User: The target is a bacterial HAD family hydrolase, and the binder is a nanobody. What is the site like?

Target sequence: MYKLAIFDFDGTLVDSAPGIIDVMRQVVIEYDLHEDILTKWRDLVGVPLGKQMEIIFPNHSEEFWLEVADRYRAIYDGKTIEICPLFPDLISMLNSLRDAGIKISIASSKRRPLIEVVLDHHELSPYFEVVVGANDITHHKPHPESVHHTIKLLGVQHSDTVVIGDSIYDLEMARNAGVDAIGVTTGIHSKDILITADPLYIVDSLDDVARIILNGRSQKLA

Starting nanobody: EVQLVESGGGLVQPGGSLTLSCAASGFTFDDSLMAWYRQAPGKKRELVAAIFDNGATNYMDSVKGRFTISRDNAKNSVYLQMNSLRAEDTAVYYCARSDGVRPSYISWGQGTLVTVSS

Predicted starting complex, target first:
Amino acid sequence: MYKLAIFDFDGTLVDSAPGIIDVMRQVVIEYDLHEDILTKWRDLVGVPLGKQMEIIFPNHSEEFWLEVADRYRAIYDGKTIEICPLFPDLISMLNSLRDAGIKISIASSKRRPLIEVVLDHHELSPYFEVVVGANDITHHKPHPESVHHTIKLLGVQHSDTVVIGDSIYDLEMARNAGVDAIGVTTGIHSKDILITADPLYIVDSLDDVARIILNGRSQKLA
Amino acid sequence: EVQLVESGGGLVQPGGSLTLSCAASGFTFDDSLMAWYRQAPGKKRELVAAIFDNGATNYMDSVKGRFTISRDNAKNSVYLQMNSLRAEDTAVYYCARSDGVRPSYISWGQGTLVTVSS
Repeated sequence: MYKLAIFDFDGTLVDSAPGIIDVMRQVVIEYDLHEDILTKWRDLVGVPLGKQMEIIFPNHSEEFWLEVADRYRAIYDGKTIEICPLFPDLISMLNSLRDAGIKISIASSKRRPLIEVVLDHHELSPYFEVVVGANDITHHKPHPESVHHTIKLLGVQHSDTVVIGDSIYDLEMARNAGVDAIGVTTGIHSKDILITADPLYIVDSLDDVARIILNGRSQKLA
Repeated sequence: EVQLVESGGGLVQPGGSLTLSCAASGFTFDDSLMAWYRQAPGKKRELVAAIFDNGATNYMDSVKGRFTISRDNAKNSVYLQMNSLRAEDTAVYYCARSDGVRPSYISWGQGTLVTVSS
């Protein structure tokens, strides 16, 4: 039986991908950027904002990266609650895991204060033992630092830990940490993309995530 | 050591106004999310308003349009302007910030009581 479940936030716990893309689109329009920037940028949901800027603007100055990132935040941060509606089965999944004594944590490329505001608004903070955001670690997904950090804080073993996420960045983070992974199709990456990271399971809902975790890791994909 | 000191609470009639203040020290204020929470008797503590380092704000639905959170980084201070006060706004109001990755680790002030009563 697993003792710890580590979840991504955007596209995994909250249905935020559409709202994130809308903010990206607003920035693209404001800066009169080519539409192919939006296409490239949306594929980076799950990567920290600063790194996103480096990837989509490789021939621009660091000053430009900071300016665009600051503008994105000026639009996004005041709307974070609105952008982050809960998936309909989130609370039922959280209750199932808590009632089974499974510790629940977040590992996200989003800054921790943004996650906390959403959790506090919905009164969900008590479900989570640890929330690791982009600002809490040095090496970001797919690097395993966030997983190792969470395991150390909670005193569990890697063999008792499962990572749940909607992107290959989450699944590769789990592989790099030596823990099991469950992919969800609710977010940015399709099942075809998620398969390439070789997760233990791919499911379409958080209720299915709960079912797999409660049945234990003995049901690995062959 | 983190210190958060709230002030400005009191007794006010329905429809009245109050301004709460929070003096902060012991951390890098300019980089921090600051928030006001409230707790009515017998109820859970709830987020009222938050203000990010860049000045962006979030509000609970029941106070939106009536309350305004602001910050003054030069004074290490956070404010909550409360207008059109209602009886259900009666609570102890707390200034707060998160101290780390554990949601249970929040630095709180001692609180300031707001009573809305005719």

Advisor: The site is largely helical. The target offers a nonpolar patch at Pro113, Leu114 and Val117, charged residues including Arg73, Asp77, Glu116 and Asp120, and a strand carrying Val130 and Val131. Numbering is sequential along each chain, with no antibody scheme. Every structure and binding outcome here is computed rather than measured. Each design is compared with the baseline, the best one so far.

User: What does R102F do in the binder's CDR3?

Advisor: Predicted affinity decreases sharply. Arg102 hydrogen-bonds to the backbone of target Leu153, which a phenylalanine ring cannot do. That loss may be the cause, though the variant cannot be placed reliably on the target.

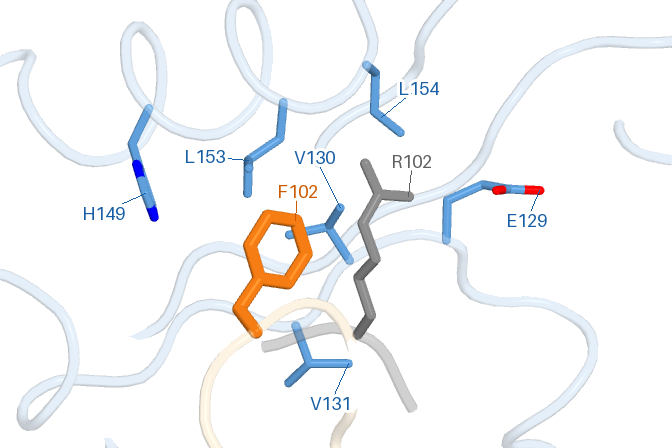
R102F is overlaid on the baseline pose near target Leu153 and Leu154, with the old side chain gray, the new one orange and target residues blue. Throughout, dashed lines are the polar contacts of just the one model drawn; the discussion ignores those that don't recur across predictions.

User: How about D53Y, in CDR2?

Advisor: This design is predicted to bind far worse. Asp53 forms a salt bridge with target Arg73, whereas the tyrosine version has no dependable modelled arrangement. Trading a compact negative group for a bulky neutral one probably sacrifices that pairing.

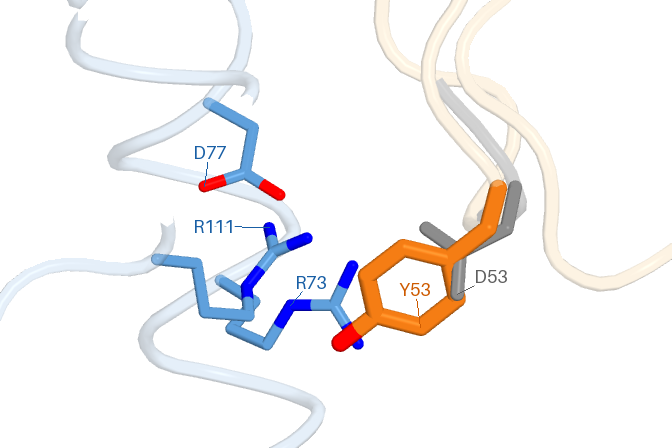
D53Y is overlaid on the baseline pose beside target Arg73, Asp77 and Arg111.

User: And N54D, next door?

Advisor: It is predicted to be highly damaging. Asn54 hydrogen-bonds to target Asp77, and no convincing complex emerges with aspartate. The likely trouble is that a hydrogen-bond donor becomes a negative charge facing another.

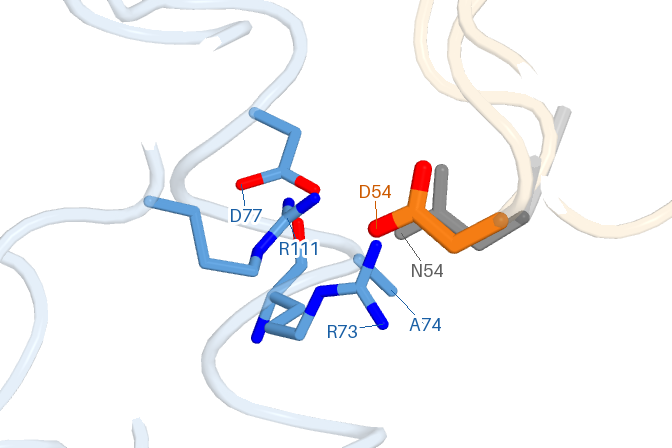
N54D is overlaid on the baseline pose near target Arg73 and Asp77.

User: What happens with N58S, further along CDR2?

Advisor: It underperforms badly in silico. Asn58 hydrogen-bonds to the backbone of target Asp77 and rests against Ile81 and Val117. With serine, the nanobody sits differently and the residue bonds to target Arg111 instead. Serine may be too short to maintain the original contacts.

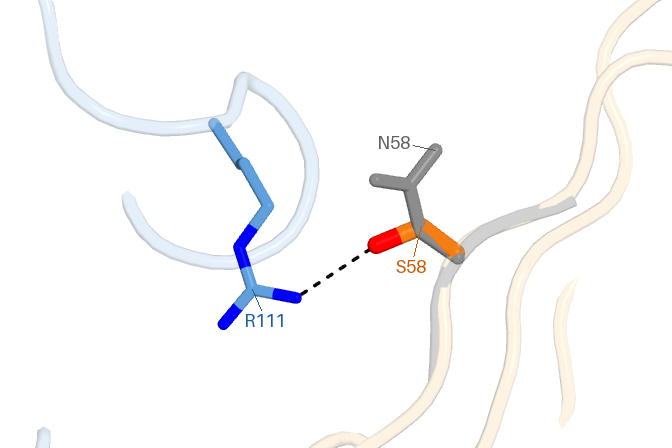
N58S appears with target Arg111, with the old binder superimposed on the new pose.

User: What about R102S?

Advisor: The replacement is predicted to diminish binding greatly. Serine can donate a hydrogen bond, but probably lacks arginine's reach to the target's Leu153 backbone. Its own contacts are uncertain because the binder has no clear placement.

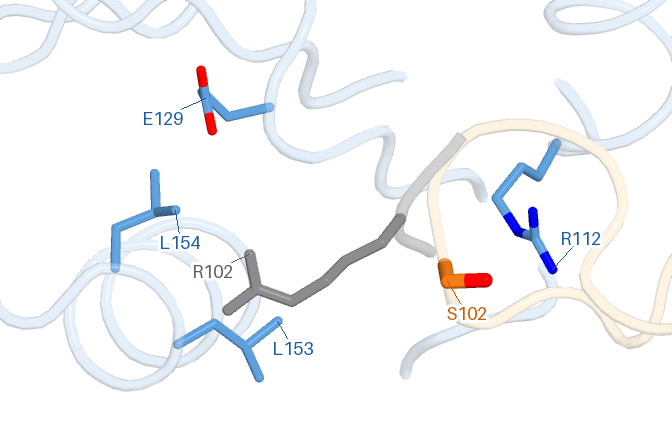
R102S is shown with target Arg112, Glu129, Leu153 and Leu154.

User: How does F52L fare in CDR2?

Advisor: Predicted affinity decreases steeply. Phe52 lies across target Asp77, Pro113, Leu114 and Val117, while leucine keeps only Asp77 and Leu114. Binder Leu33 also loses touch with Val117. The smaller side chain seems to underfill this patch, and the end of a like-charge encounter between binder Glu46 and target Glu123 apparently does not compensate.

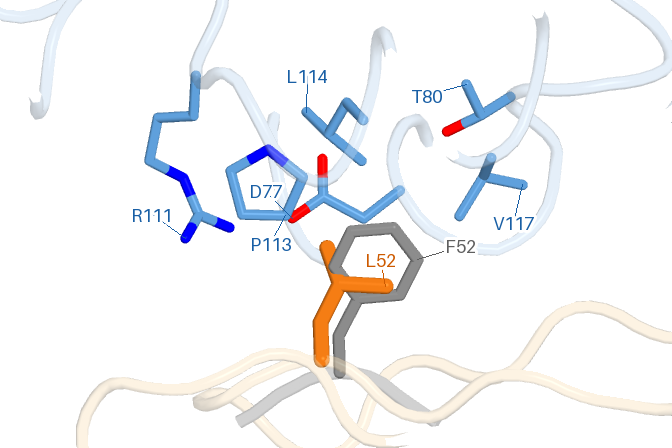
F52L is shown against target Asp77, Pro113, Leu114 and Val117.

User: And F52D?

Advisor: It is predicted to bind much worse. The ring that covers the nonpolar patch is gone, and no trustworthy pose remains. Aspartate is small and costly to strip of water, so it probably suits this surface poorly.

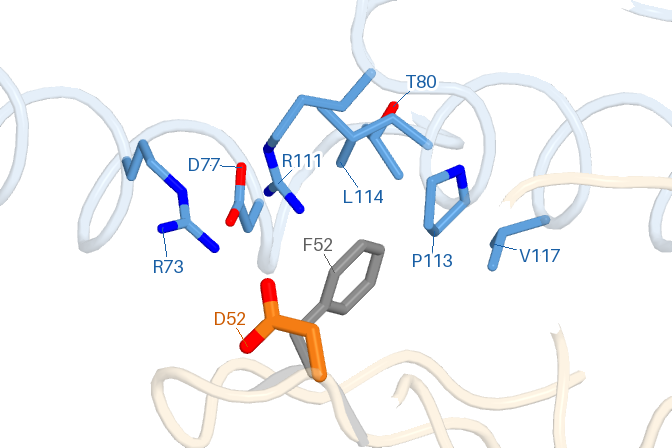
F52D is overlaid on the baseline pose by target Asp77, Pro113, Leu114 and Val117.

User: What does N58D do?

Advisor: This design underperforms in silico. The binder shifts, exchanging Asn58's contacts with target Asp77, Ile81 and Val117 for packing and a salt bridge with Arg111. Aspartate matches asparagine's size but cannot donate to a backbone carbonyl. Together with serine, it suggests that the original pose needs both reach and a donor here.

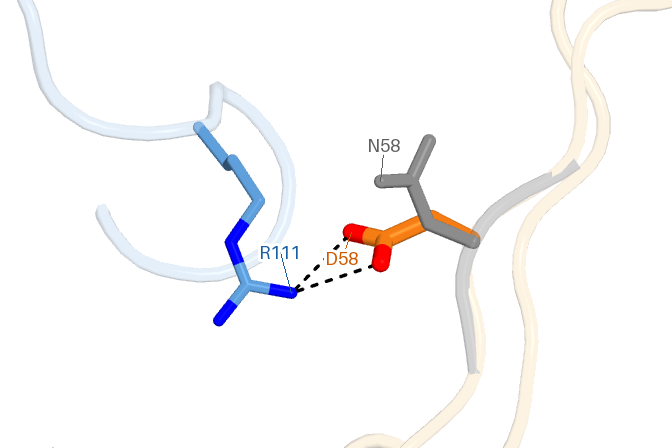
N58D appears with target Arg111, with the old binder superimposed on the new pose.

User: How about T57A, also in CDR2?

Advisor: It is predicted to boost binding and becomes the baseline. Threonine and alanine both merely graze target Gly78, so direct contact does not explain the gain. However, neighboring Asn58 adds a hydrogen bond to the backbone of target Thr80, perhaps because alanine lets the loop settle differently.

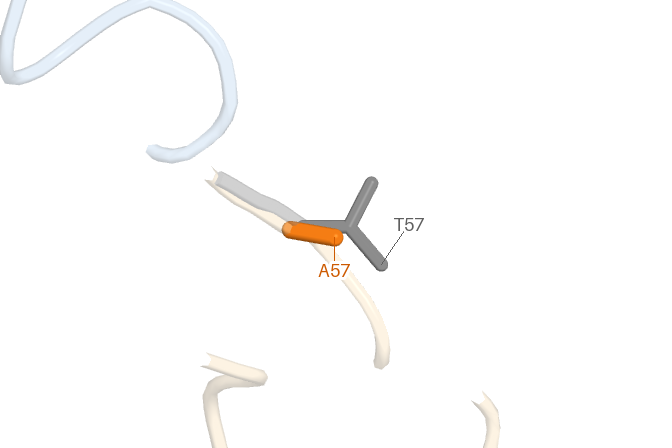
T57A is shown with no target residue near enough to draw.

User: What does N54D do on this baseline?

Advisor: Predicted affinity again decreases markedly. This time the model places Asp54 close to target Asp77, where asparagine makes a hydrogen bond. That supports charge repulsion as the explanation.

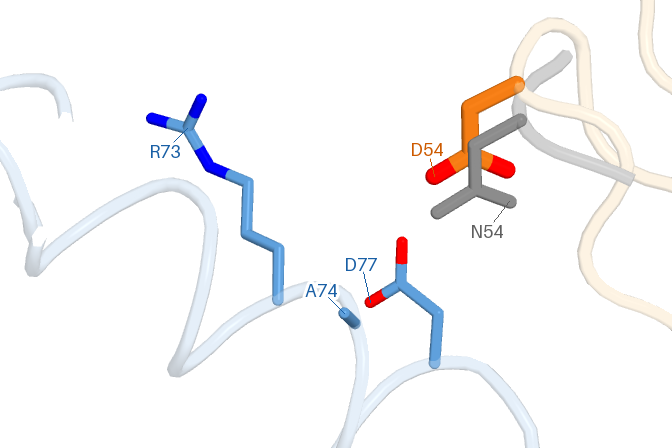
N54D is shown beside target Arg73, Ala74 and Asp77.

User: What happens with S98R, in CDR3?

Advisor: It outperforms the baseline in silico and is carried forward with T57A. Serine hydrogen-bonds to target Arg112 and Glu116. Arginine instead lies along Glu116, forms a salt bridge with Asp120 and hydrogen-bonds to Ser125. Its length and positive charge appear well matched to this acidic stretch. The binder's framework residue Leu47 also gains contact with target His121.

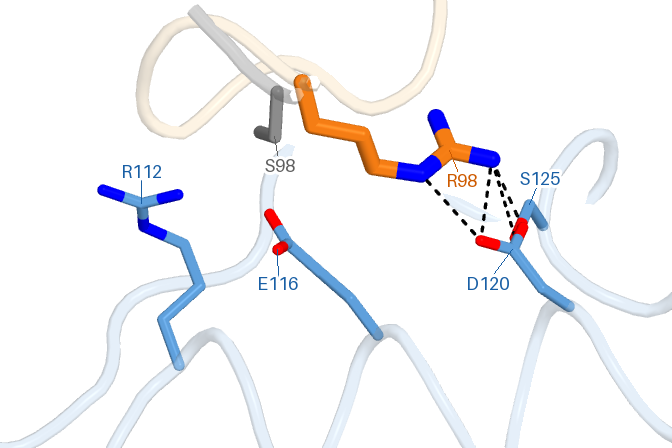
S98R is shown among target Arg112, Glu116, Asp120 and Ser125.

User: And N54F?

Advisor: This replacement is predicted to be damaging. Phenylalanine gives up the hydrogen bond to target Asp77 without finding a lasting contact, and binder Asp53 loses its salt bridge to target Arg73. Avoiding a negative charge seems insufficient here, so the donor itself probably matters.

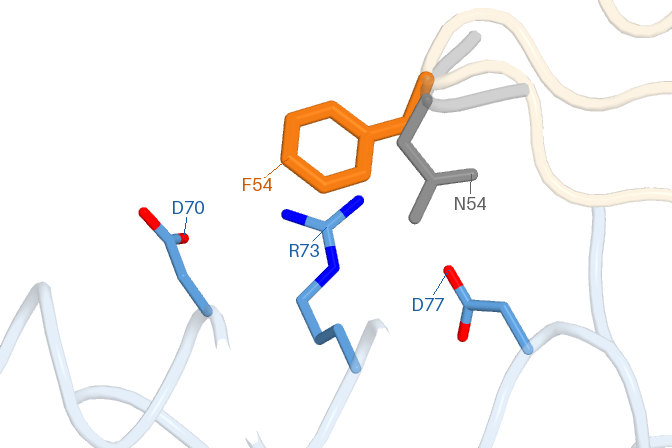
N54F is shown near target Asp70, Arg73 and Asp77.

User: How does F52Y compare?

Advisor: It is predicted to be tolerated, with no clear change, so the baseline keeps phenylalanine. Tyrosine covers the same target residues, suggesting that the aromatic ring is what leucine and aspartate lack. Elsewhere, binder Lys44 meets target Glu123. Binder Asn58 swaps packing against target Gly78 for a bond to its backbone, and loses its bonds to Thr80 and Ile81.

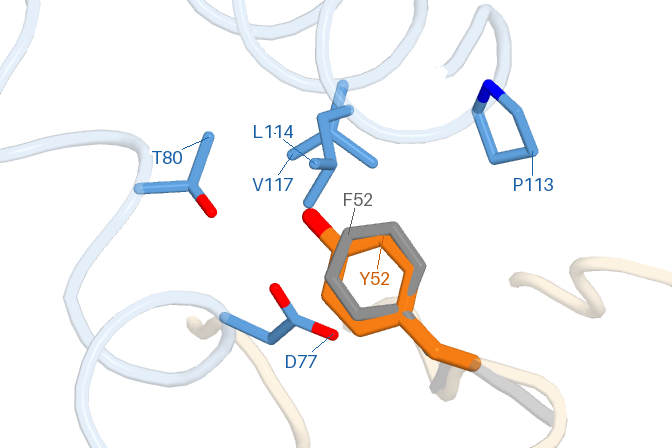
F52Y is shown against target Asp77, Pro113, Leu114 and Val117.

User: What about R102G?

Advisor: The design is predicted to bind far worse. Glycine loses the bond to target Leu153 and makes no persistent contact. Binder Val101 also loses its backbone pairing with target Val131, while binder Pro103 and Tyr37 lose their packing against Phe128 and Asp120, respectively. Arginine may anchor CDR3 in a way that phenylalanine, serine and flexible glycine cannot.

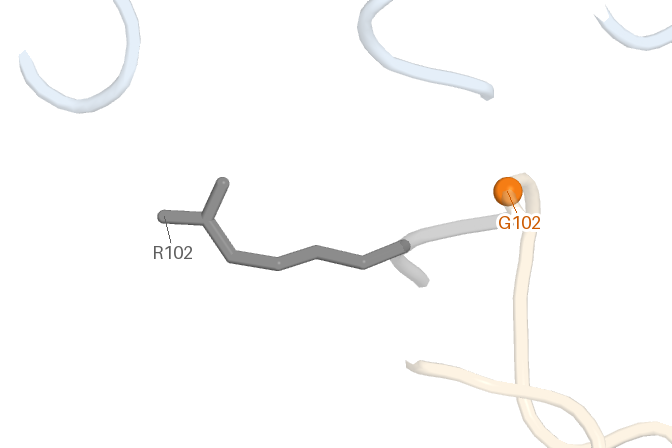
R102G appears with the old binder superimposed on the new pose and no target residue near enough to draw.

User: What does R98A do?

Advisor: It is predicted to diminish binding severely. A methyl group cannot reproduce arginine's interactions with target Glu116, Asp120 and Ser125, and the binder's placement becomes uncertain. This fits a preference for a long, positive side chain.

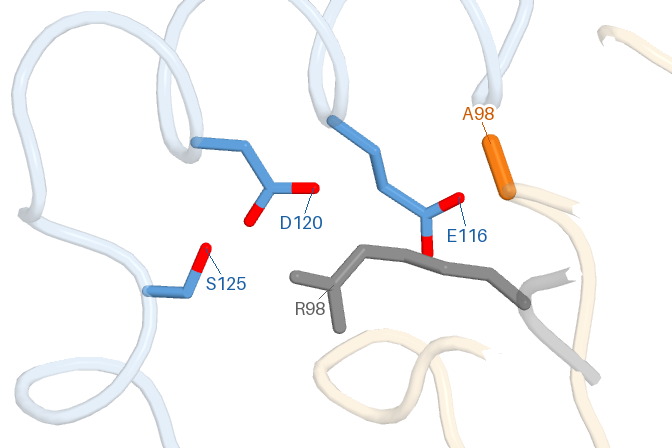
R98A is shown with target Glu116, Asp120 and Ser125.

User: How about L33Q, in CDR1?

Advisor: Predicted affinity is essentially unchanged, and leucine stays. Leu33 touches target Pro113 and Val117, whereas glutamine touches only Pro113. Binder Leu47 also parts from target His121. The contacts do not explain why these losses cost so little.

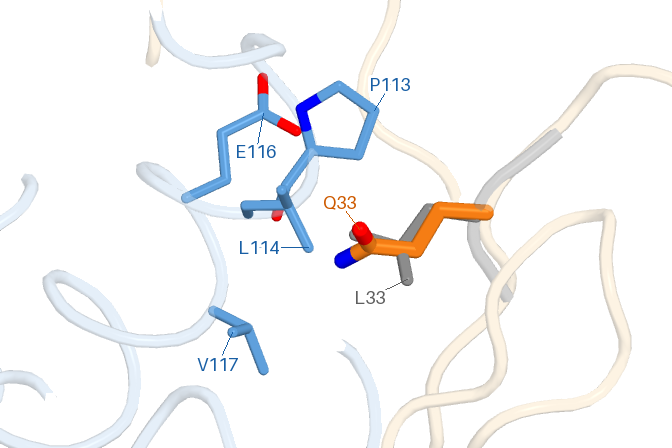
L33Q is shown beside target Pro113, Leu114, Glu116 and Val117.

User: And L33I?

Advisor: It underperforms the baseline in silico. Isoleucine also keeps target Pro113 and loses Val117, so that loss alone cannot account for the result. Its branch next to the backbone, absent from leucine and glutamine, may fit less comfortably.

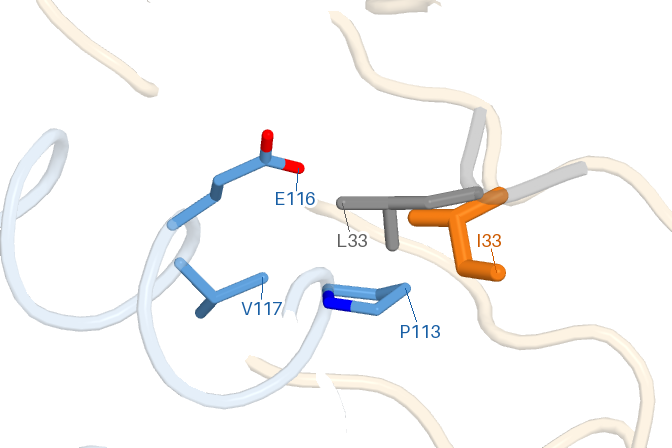
L33I is shown beside target Pro113, Glu116 and Val117.

User: What happens with P103L, in CDR3?

Advisor: Predicted affinity decreases. Pro103 nestles against target Ser125, Phe128, Val130 and Val131. Leucine trades Val130 for Glu116 and adds a backbone hydrogen bond with Glu129, while binder Val101 gains contact with target Arg112. Proline's restraint on the loop may be worth more than these additions.

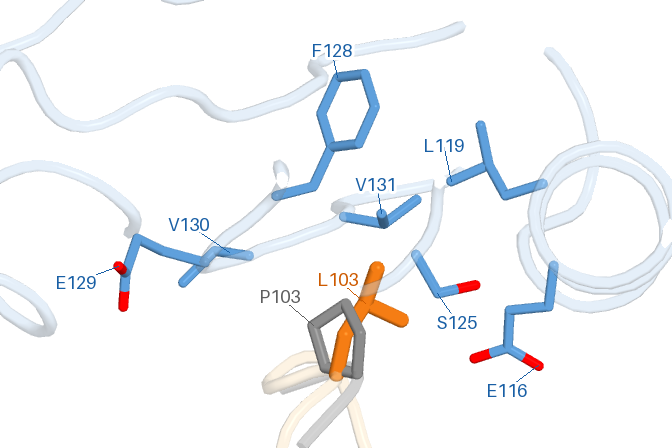
P103L is shown among target Glu116, Ser125, Phe128, Glu129, Val130 and Val131.

User: Which design ranks highest overall?

Advisor: T57A+S98R does. It is predicted to bind far better than the starting nanobody, with a confidently modelled interface.

Its sequence: EVQLVESGGGLVQPGGSLTLSCAASGFTFDDSLMAWYRQAPGKKRELVAAIFDNGAANYMDSVKGRFTISRDNAKNSVYLQMNSLRAEDTAVYYCARRDGVRPSYISWGQGTLVTVSS

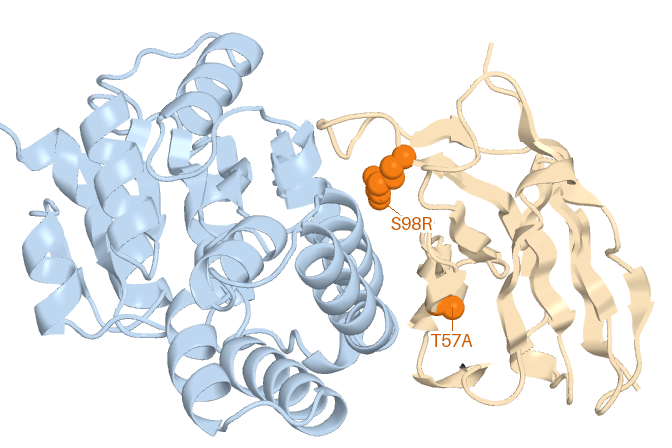
The whole complex shows the target in pale blue and the binder in pale orange, with the T57A+S98R side chains as orange spheres.

User: What does this target want from a binder?

Advisor: In CDR2, the predictions favor an aromatic ring at 52 over the target's nonpolar patch and aspartate at 53 facing target Arg73 and Arg111. They prefer asparagines at 54 and 58, bonding to target Asp77 and the nearby backbone, and alanine over threonine at 57.

In CDR3, they favor arginine at 98 for target Asp120, arginine at 102 for the Leu153 backbone, and proline at 103. Binder Val101 pairs with target Val131, and framework Tyr37 and Leu47 meet target Asp120, though no replacement tests these three positions. Binder position 33 accepts leucine or glutamine.

The predictions argue against negative charge at binder positions 52, 54 and 58, smaller side chains at 52, 58, 98 and 102, aromatic replacements at 53, 54 and 102, and isoleucine at 33. New contacts alone do not ensure better predicted binding, particularly when the pose shifts or a loop loses its proline.